A lysine on a loop of L-ectoine synthase from Gordonia neofelifaecis, the target of this work, faced three aspartates of the starting antibody Fv at once. It lay at a site made of strands and loops, where several arginines accompanied a few hydrophobic side chains. All structures and outcomes described here were computed, and none was measured at the bench.

The target sequence was: MIVRSTGEISGTDREVHGETWVSKRIILADDGVGFSHHETTVEPNTETPLHYPDYIEAVWLIDGRGTLVDRDNHRTYRLEPGTMYLLDGHERHSIIAKTTLRMYCVFAPAVPPRAAE

The starting Fv was: VH: DVQLQESGPSLVKPSQTLSLTCSVTGDSINSGFYSWIRKFPGNRLEYMGYVDDDGDTSYNPSLKSRISITRDTSKNQYYLDLNSVTTEDTATYYCANTLTYYWGQGTLVTVSA VL: DIVLTQSPATLSVTPGNSVSLSCRASQSVNGFLHWYQQKSHESPRLLIKYASELESGIPSRFRGRGRGTRFRLSINSVETEDFGMYFCQQDYFSKVTFGGGTKLEIK

Here is the predicted structure of the unmutated complex.
Amino acid sequence: MIVRSTGEISGTDREVHGETWVSKRIILADDGVGFSHHETTVEPNTETPLHYPDYIEAVWLIDGRGTLVDRDNHRTYRLEPGTMYLLDGHERHSIIAKTTLRMYCVFAPAVPPRAAE
Amino acid sequence: DVQLQESGPSLVKPSQTLSLTCSVTGDSINSGFYSWIRKFPGNRLEYMGYVDDDGDTSYNPSLKSRISITRDTSKNQYYLDLNSVTTEDTATYYCANTLTYYWGQGTLVTVSA
Amino acid sequence: DIVLTQSPATLSVTPGNSVSLSCRASQSVNGFLHWYQQKSHESPRLLIKYASELESGIPSRFRGRGRGTRFRLSINSVETEDFGMYFCQQDYFSKVTFGGGTKLEIK
Repeated sequence: MIVRSTGEISGTDREVHGETWVSKRIILADDGVGFSHHETTVEPNTETPLHYPDYIEAVWLIDGRGTLVDRDNHRTYRLEPGTMYLLDGHERHSIIAKTTLRMYCVFAPAVPPRAAE
Repeated sequence: DVQLQESGPSLVKPSQTLSLTCSVTGDSINSGFYSWIRKFPGNRLEYMGYVDDDGDTSYNPSLKSRISITRDTSKNQYYLDLNSVTTEDTATYYCANTLTYYWGQGTLVTVSA
Repeated sequence: DIVLTQSPATLSVTPGNSVSLSCRASQSVNGFLHWYQQKSHESPRLLIKYASELESGIPSRFRGRGRGTRFRLSINSVETEDFGMYFCQQDYFSKVTFGGGTKLEIK
């Protein structure tokens, strides 16, 4: 059984910073369970382009408002609390944060330690 | 088919506001990101900004004090206003959808006294 | 600002020969690099998206490649309709930027 909190992860090597986001990585490849689980915060008034060609990602938006841009299929989706999306086609996408976004992210296969998202 | 058509004056005097309209047919401007791009003499392209599906805007920082992009969803049109123009603003202006890569035909705007 | 530097500025070629155009970014754009063609009196046309993906309807003689900061557009066996301007564009950073262009002209 593994139990971790975001409070104990803060300031450790499980906290990863991108230009517009912070990821607190609760479960990583070294935990040996085949997936990773992150809490990610995105700064308000940002656009973050992303592409994970080697991973499937599921995202649950917990707080905030923004827009998900599917760059491969030329579609947009509103991001609001309760929105879930799954990148099962490895889609190139952008996250437009209109407020601070807080989201839970699951990757399969698991992300290695200290990898960028 | 989606079509974008620019309209507005071809000649603007220095210090005035350049105002252009983009008319969109075959798609709703509520469902995409619509932008303005200009091409200077000498073939340099500059991205000016966009209006998104919620009506929020994002502007090129080099233009931020002079540019306004607005829309009228009932007419399916969006607009460019560029304040305090100089001869350096002489360019061909394009409207475009940044998600689907459709561009308008472009309209030449000359800024001269 | 992310500067995209295209070279050469002008490239003269005899139809039937192959050419390669260069685009260099001042920092990594993570493959968010696109190529456009613009002929006289026409709007820009997307050729290649994401460094290497051929846009639907574009002839297979066009090929893109590159990684990091260095990107190339190749045209195998140039045809007379290929003459015109070629631009690279990045949209990895919020300020979208374009390269200065390469003019492809008949030798």

Numbering was sequential along each chain; H: and L: mark the antibody's heavy and light chains, and unprefixed residues belong to the target. Initially H:D52, H:D54 and H:D56 surrounded that lysine, K98, while H:F33 rested on V69, T76 and I96, and L:D91 and L:E53 paired with R71 and R92, respectively. Each candidate was compared with the baseline, the best design up to that point.

With H:D53H, in CDR-H2, the predicted grip on the target tightened. The aspartate had offered only a hydrogen bond to T76. Histidine kept it, added bonds to T67 and, through the backbone, R78, and lay against T67, T76, Y77 and R78. A ring able both to pack and to hydrogen-bond apparently suited these threonine-bearing strands, although H:Y50 lost its bond to E47. The swap entered the baseline.

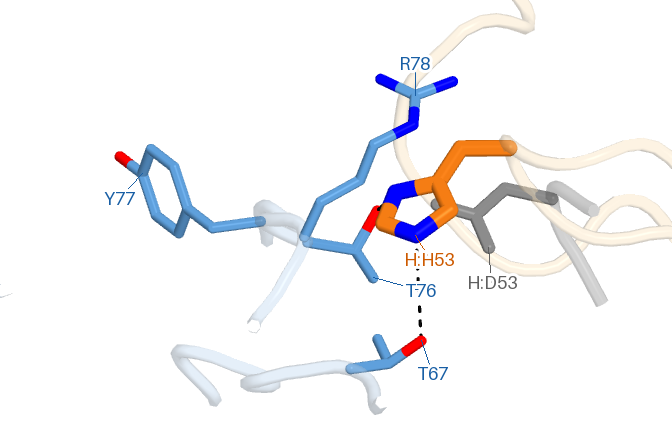
H:D53H beside T67, T76, Y77 and R78, with the old side chain gray, the new one orange and target residues blue. Dashes in these pictures mark polar contacts in a single prediction; the text counts only contacts that most of the models share.

The CDR-L3 candidate L:F93N/L:S94W underperformed the baseline in modelled binding. Asparagine gave up the phenylalanine's packing on E47 and P49. Tryptophan reached V69, R71 and I96 but sacrificed the serine's side-chain bond to E47. Neither swap could be blamed separately.

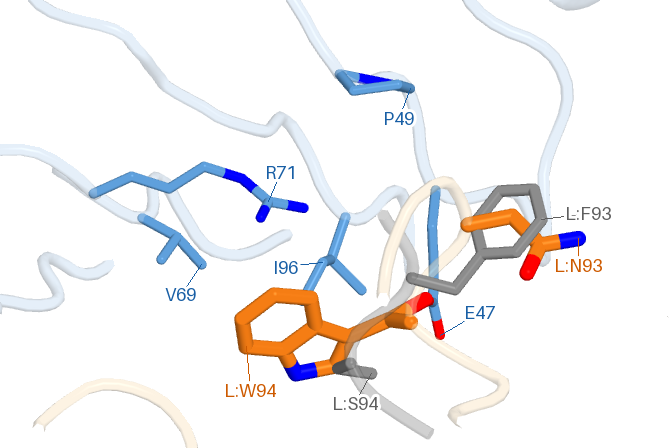
L:F93N/L:S94W with E47, P49, V69, R71 and I96.

For H:Y101A, in CDR-H3, the computed effect on complex formation was negligible. The tyrosine had only grazed H74 and alanine made no lasting contact, so the ring seemed dispensable.

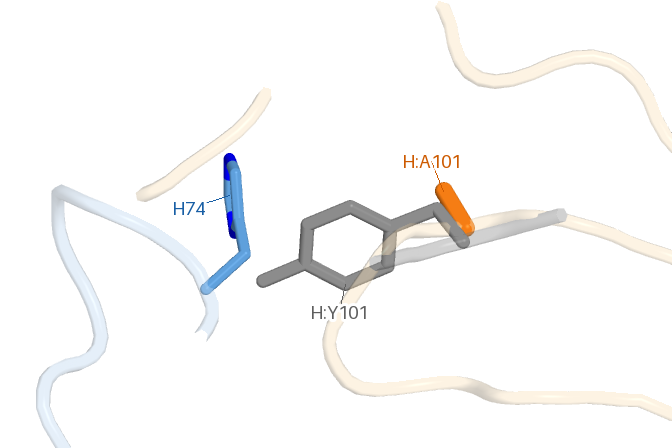
H:Y101A near H74.

Following H:D54E, the target was expected to be bound about as well as before. The longer acid retained both salt bridges, to R78 and K98, and packed on R78, while its neighbor H:H53 lost contact there. Charge appeared to matter more than reach, and aspartate stayed.

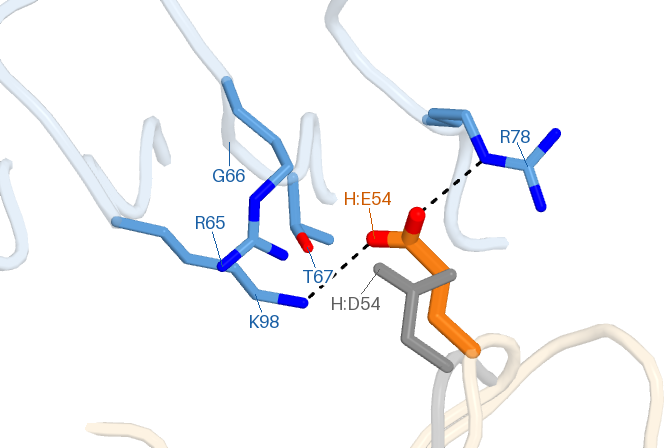
H:D54E among R65, G66, T67, R78 and K98.

The CDR-H1 pair H:G32Y/H:F33R loosened the predicted hold. Tyrosine took over the V69, T76 and I96 patch from the phenylalanine, and arginine formed a salt bridge with E47. However, the glycine's backbone bond to T76 vanished, as did the contacts of H:H53 with that threonine. The new ion pair evidently did not offset the rearrangement.

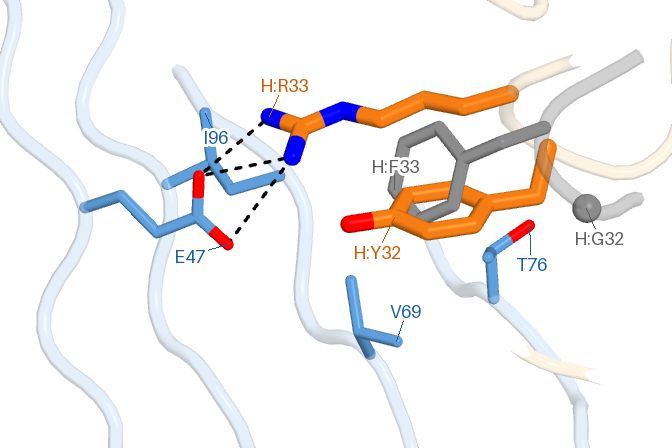
H:G32Y/H:F33R with E47, V69, T76 and I96.

Modelled binding of L:E53D, in CDR-L2, paralleled the baseline. The shorter acid no longer reached R92, suggesting that this salt bridge contributed little.

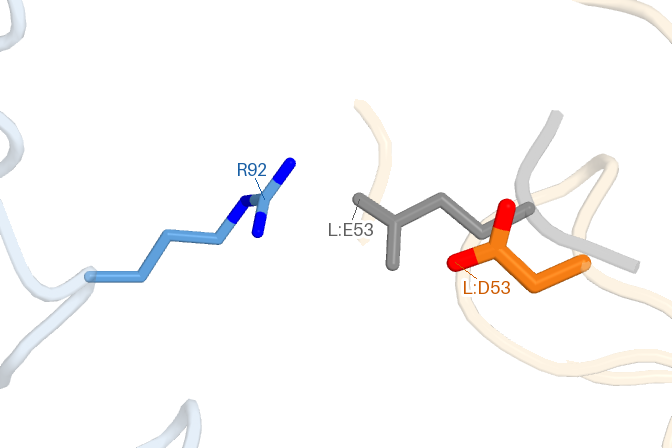
L:E53D near R92.

The consequence of H:S31R/H:Y101S was a predicted loss of binding. Serine in CDR-H1 had bonded to the backbone of T76; arginine held T76 through its own backbone but placed a positive charge beside R75. H:S101 lost the faint touch on H74. Since removing that tyrosine had been harmless before, repulsion from R75 was the likelier cause, though it was not isolated.

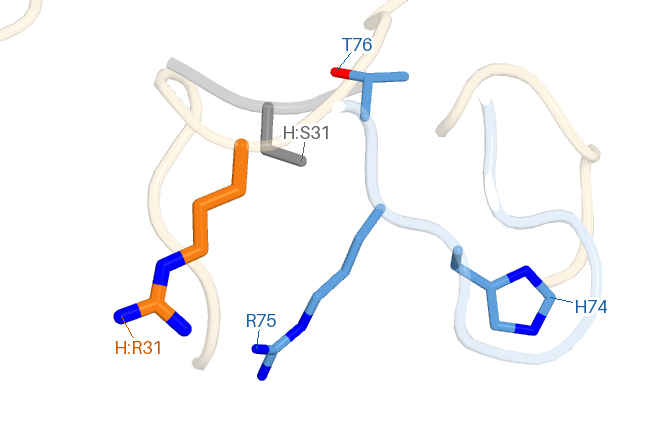
The H:S31R swap of this pair, with H74, R75 and T76.

After H:F33T/H:D54W, the target was expected to be bound far less well. Threonine left the V69, T76 and I96 patch without its aromatic cover. Tryptophan lay across R65, G66, R78 and K98 and hydrogen-bonded to G66 and T67, but abolished two salt bridges. Either loss could have been responsible.

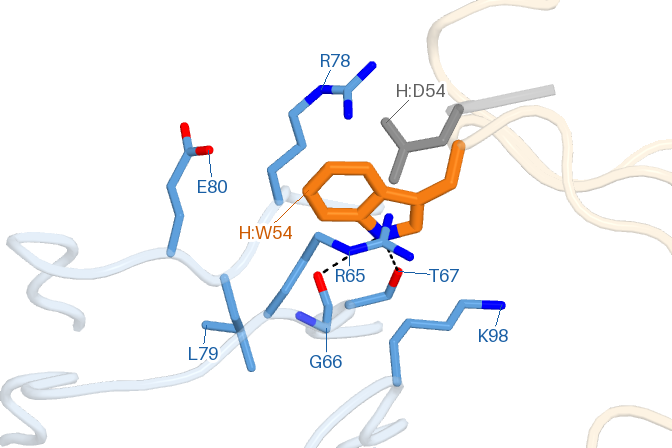
The H:D54W swap of this pair, with R65, G66, T67, R78 and K98.

L:F93R neither tightened nor loosened the computed grip. Arginine abandoned E47 and P49 for a salt bridge with E19, outside the original site, perhaps trading one interaction for another of similar worth.

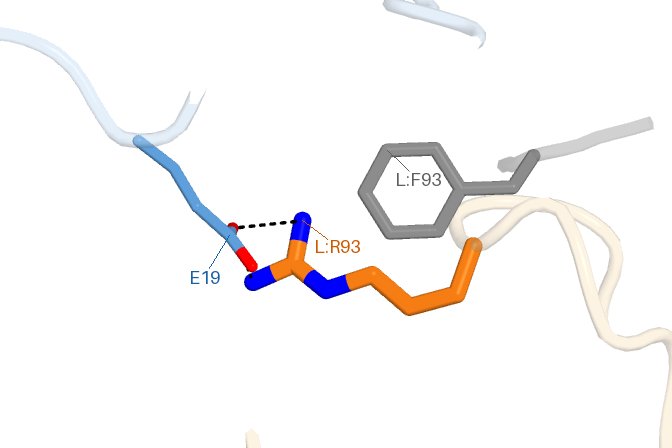
L:F93R and E19, with the previous binder laid onto the new pose.

The CDR-L2 candidate L:Y50N outperformed the baseline in predicted binding. Tyrosine had bonded to the backbone of R71 and packed on R92, whereas asparagine scarcely met R92. L:Y92 gained a backbone bond to R71, but that bond had also appeared in candidates that brought no benefit, so the contacts left the gain unexplained. The swap was carried forward alongside H:D53H.

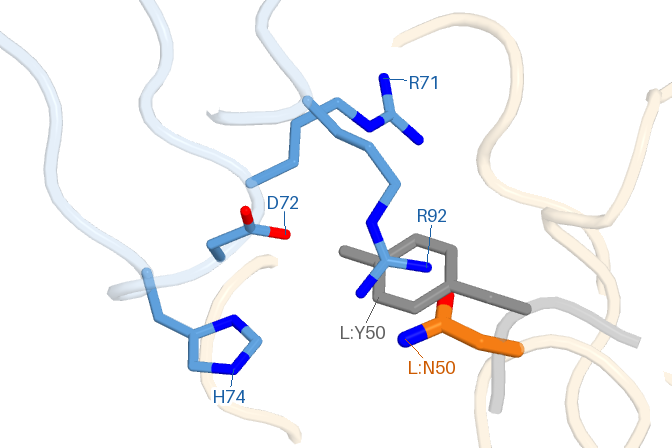
L:Y50N with R71, D72, H74 and R92.

On this new baseline, H:D54E again made no difference to modelled complex formation. Both acids packed on R78 and bridged R78 and K98, reinforcing the impression that either length would serve.

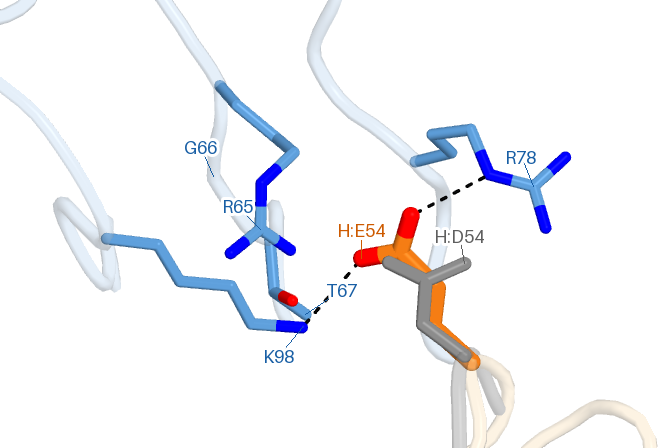
H:D54E on the updated baseline, among R65, G66, T67, R78 and K98.

With L:S94T, expected binding stayed level. Threonine preserved the serine's backbone and side-chain bonds to E47 and added some packing there, while L:F93 slipped off P49. The swap was not adopted on its own.

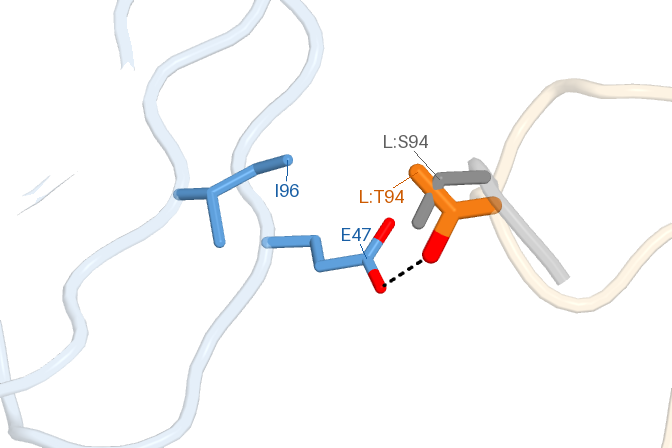
L:S94T beside E47 and I96.

H:G32A sharply loosened the predicted grip. One added methyl group cost the glycine's backbone bond to T76, along with the bond from H:S31 to the same residue and the packing of H:L99 on V69. Both replacements of this glycine had now accompanied losses, possibly because CDR-H1 needed a backbone shape that glycine adopts most easily.

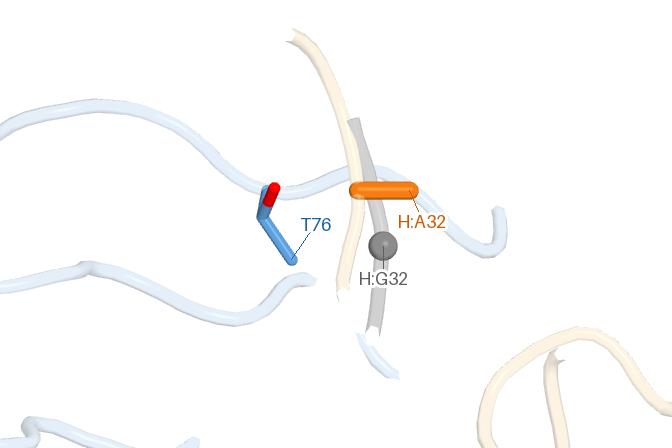
H:G32A beside T76.

The CDR-H3 candidate H:L99N fell far short of the baseline in computed binding. Leucine had packed against V69, H74 and R75, and asparagine kept only the backbone bond to H74. A polar amide of similar size was presumably a poor substitute on this hydrophobic contact.

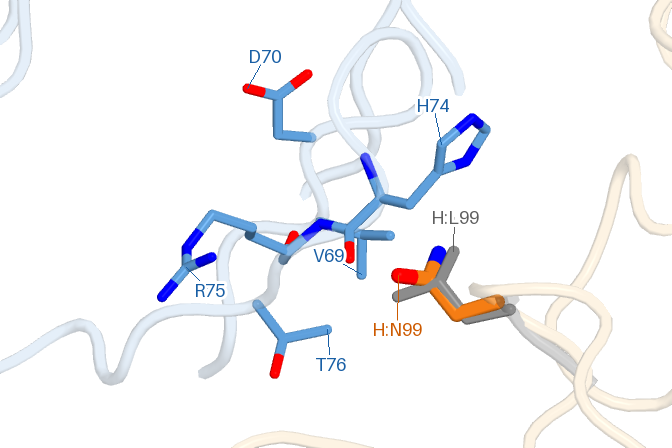
H:L99N with V69, D70, H74, R75 and T76.

H:L99F also brought a predicted loss, though a smaller one. Phenylalanine retained V69 and the backbone bond to H74, but leaned on R71 instead of H74 and R75, and H:F33 lost its contact with V69. The position seemed to require leucine's shape as well as its hydrophobicity.

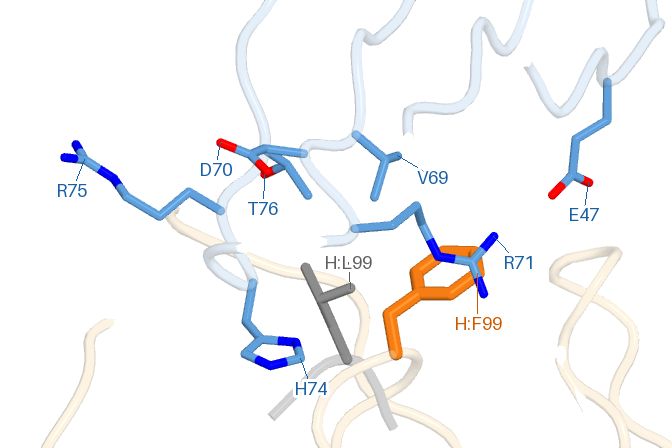
H:L99F with V69, R71, H74, R75 and T76.

Following L:S94R, the target was expected to be held much as before. Arginine kept the backbone bond to E47 and replaced the side-chain bond with packing on E47 and I96, at the price of approaching the like-charged R71. These effects may have cancelled.

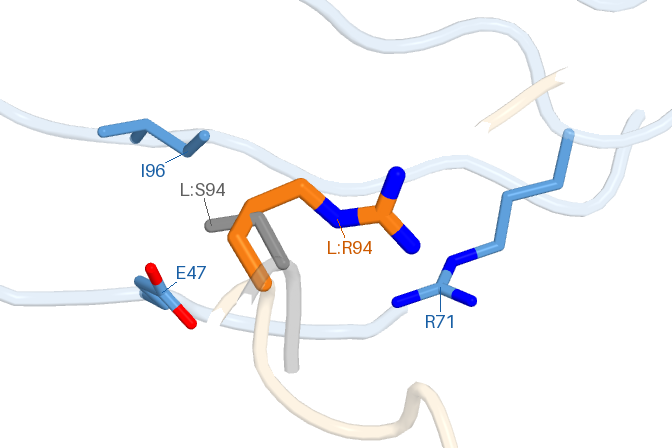
L:S94R with E47, R71 and I96.

Under L:F32Y/L:S94T, the modelled grip tightened. In CDR-L1, tyrosine still packed on R71 but released R92, while threonine again added packing to its bonds with E47. Because L:S94T alone had been neutral, the gain probably came from L:F32Y or from the combination, although no new tyrosine contact accounted for it. Both swaps joined the baseline.

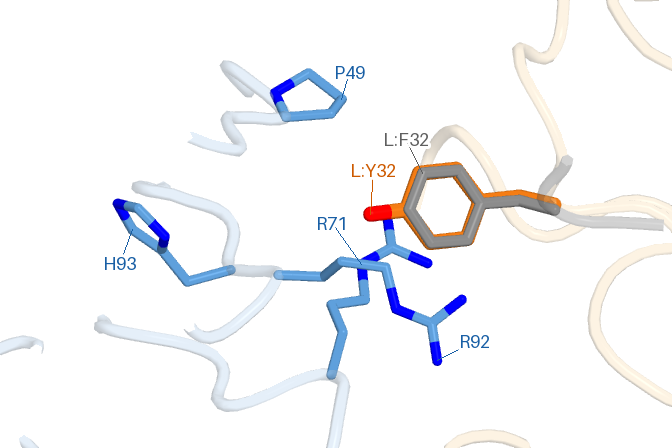
The L:F32Y swap of this pair, with P49, R71, R92 and H93.

L:F93L trailed that baseline in predicted binding. Leucine packed on E47 just as phenylalanine had, so the contacts offered no explanation, and the earlier tolerance of arginine argued against a strict need for a ring. Phenylalanine was retained.

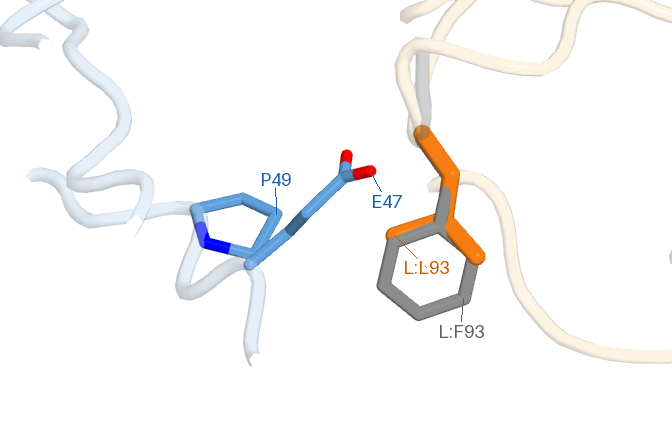
L:F93L beside E47 and P49.

The best design therefore carried H:D53H, L:F32Y, L:Y50N and L:S94T. It was predicted to bind far better than the starting Fv, with a confidently modelled interface.

Its sequence was: VH: DVQLQESGPSLVKPSQTLSLTCSVTGDSINSGFYSWIRKFPGNRLEYMGYVDHDGDTSYNPSLKSRISITRDTSKNQYYLDLNSVTTEDTATYYCANTLTYYWGQGTLVTVSA VL: DIVLTQSPATLSVTPGNSVSLSCRASQSVNGYLHWYQQKSHESPRLLIKNASELESGIPSRFRGRGRGTRFRLSINSVETEDFGMYFCQQDYFTKVTFGGGTKLEIK

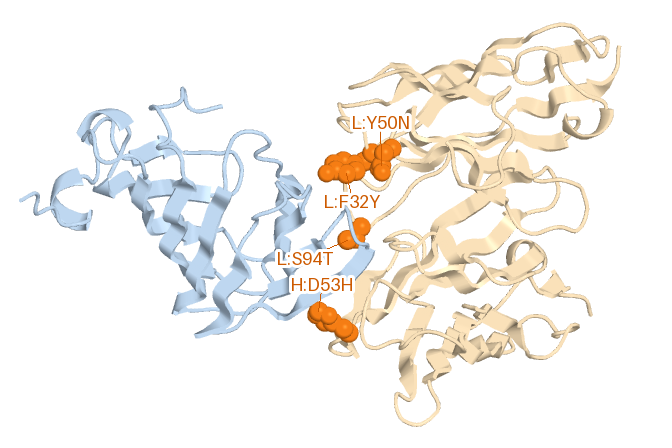
The whole final complex, with the target pale blue, the binder pale orange and side chains differing from the start as orange spheres.

Taken together, the predictions favored a binder anchored by the heavy chain around V69 and T76. They called for glycine at H:32, whose backbone bonded to T76, leucine at H:99 against V69, H74 and R75, and histidine at H:53 to combine packing with hydrogen bonds to T67 and T76. Phenylalanine at H:33 covered V69, T76 and I96, although it was only ever replaced in paired swaps. The basic cluster of R65, R78 and K98 was met by acids at H:52, H:54 and H:56, with aspartate or glutamate serving equally at H:54, the only one varied.

On the light chain, the predictions favored asparagine over tyrosine at L:50, tyrosine at L:32 together with threonine at L:94, and phenylalanine over leucine at L:93, while the unvaried L:D91 paired with R71. The ring at H:101 and the salt bridge to R92 appeared optional. The changes to avoid were a side chain at H:32, a polar or aromatic replacement at H:99 and, on the weaker evidence of paired swaps, a positive charge beside R75 or the joint removal of the H:33 ring and the H:54 acid.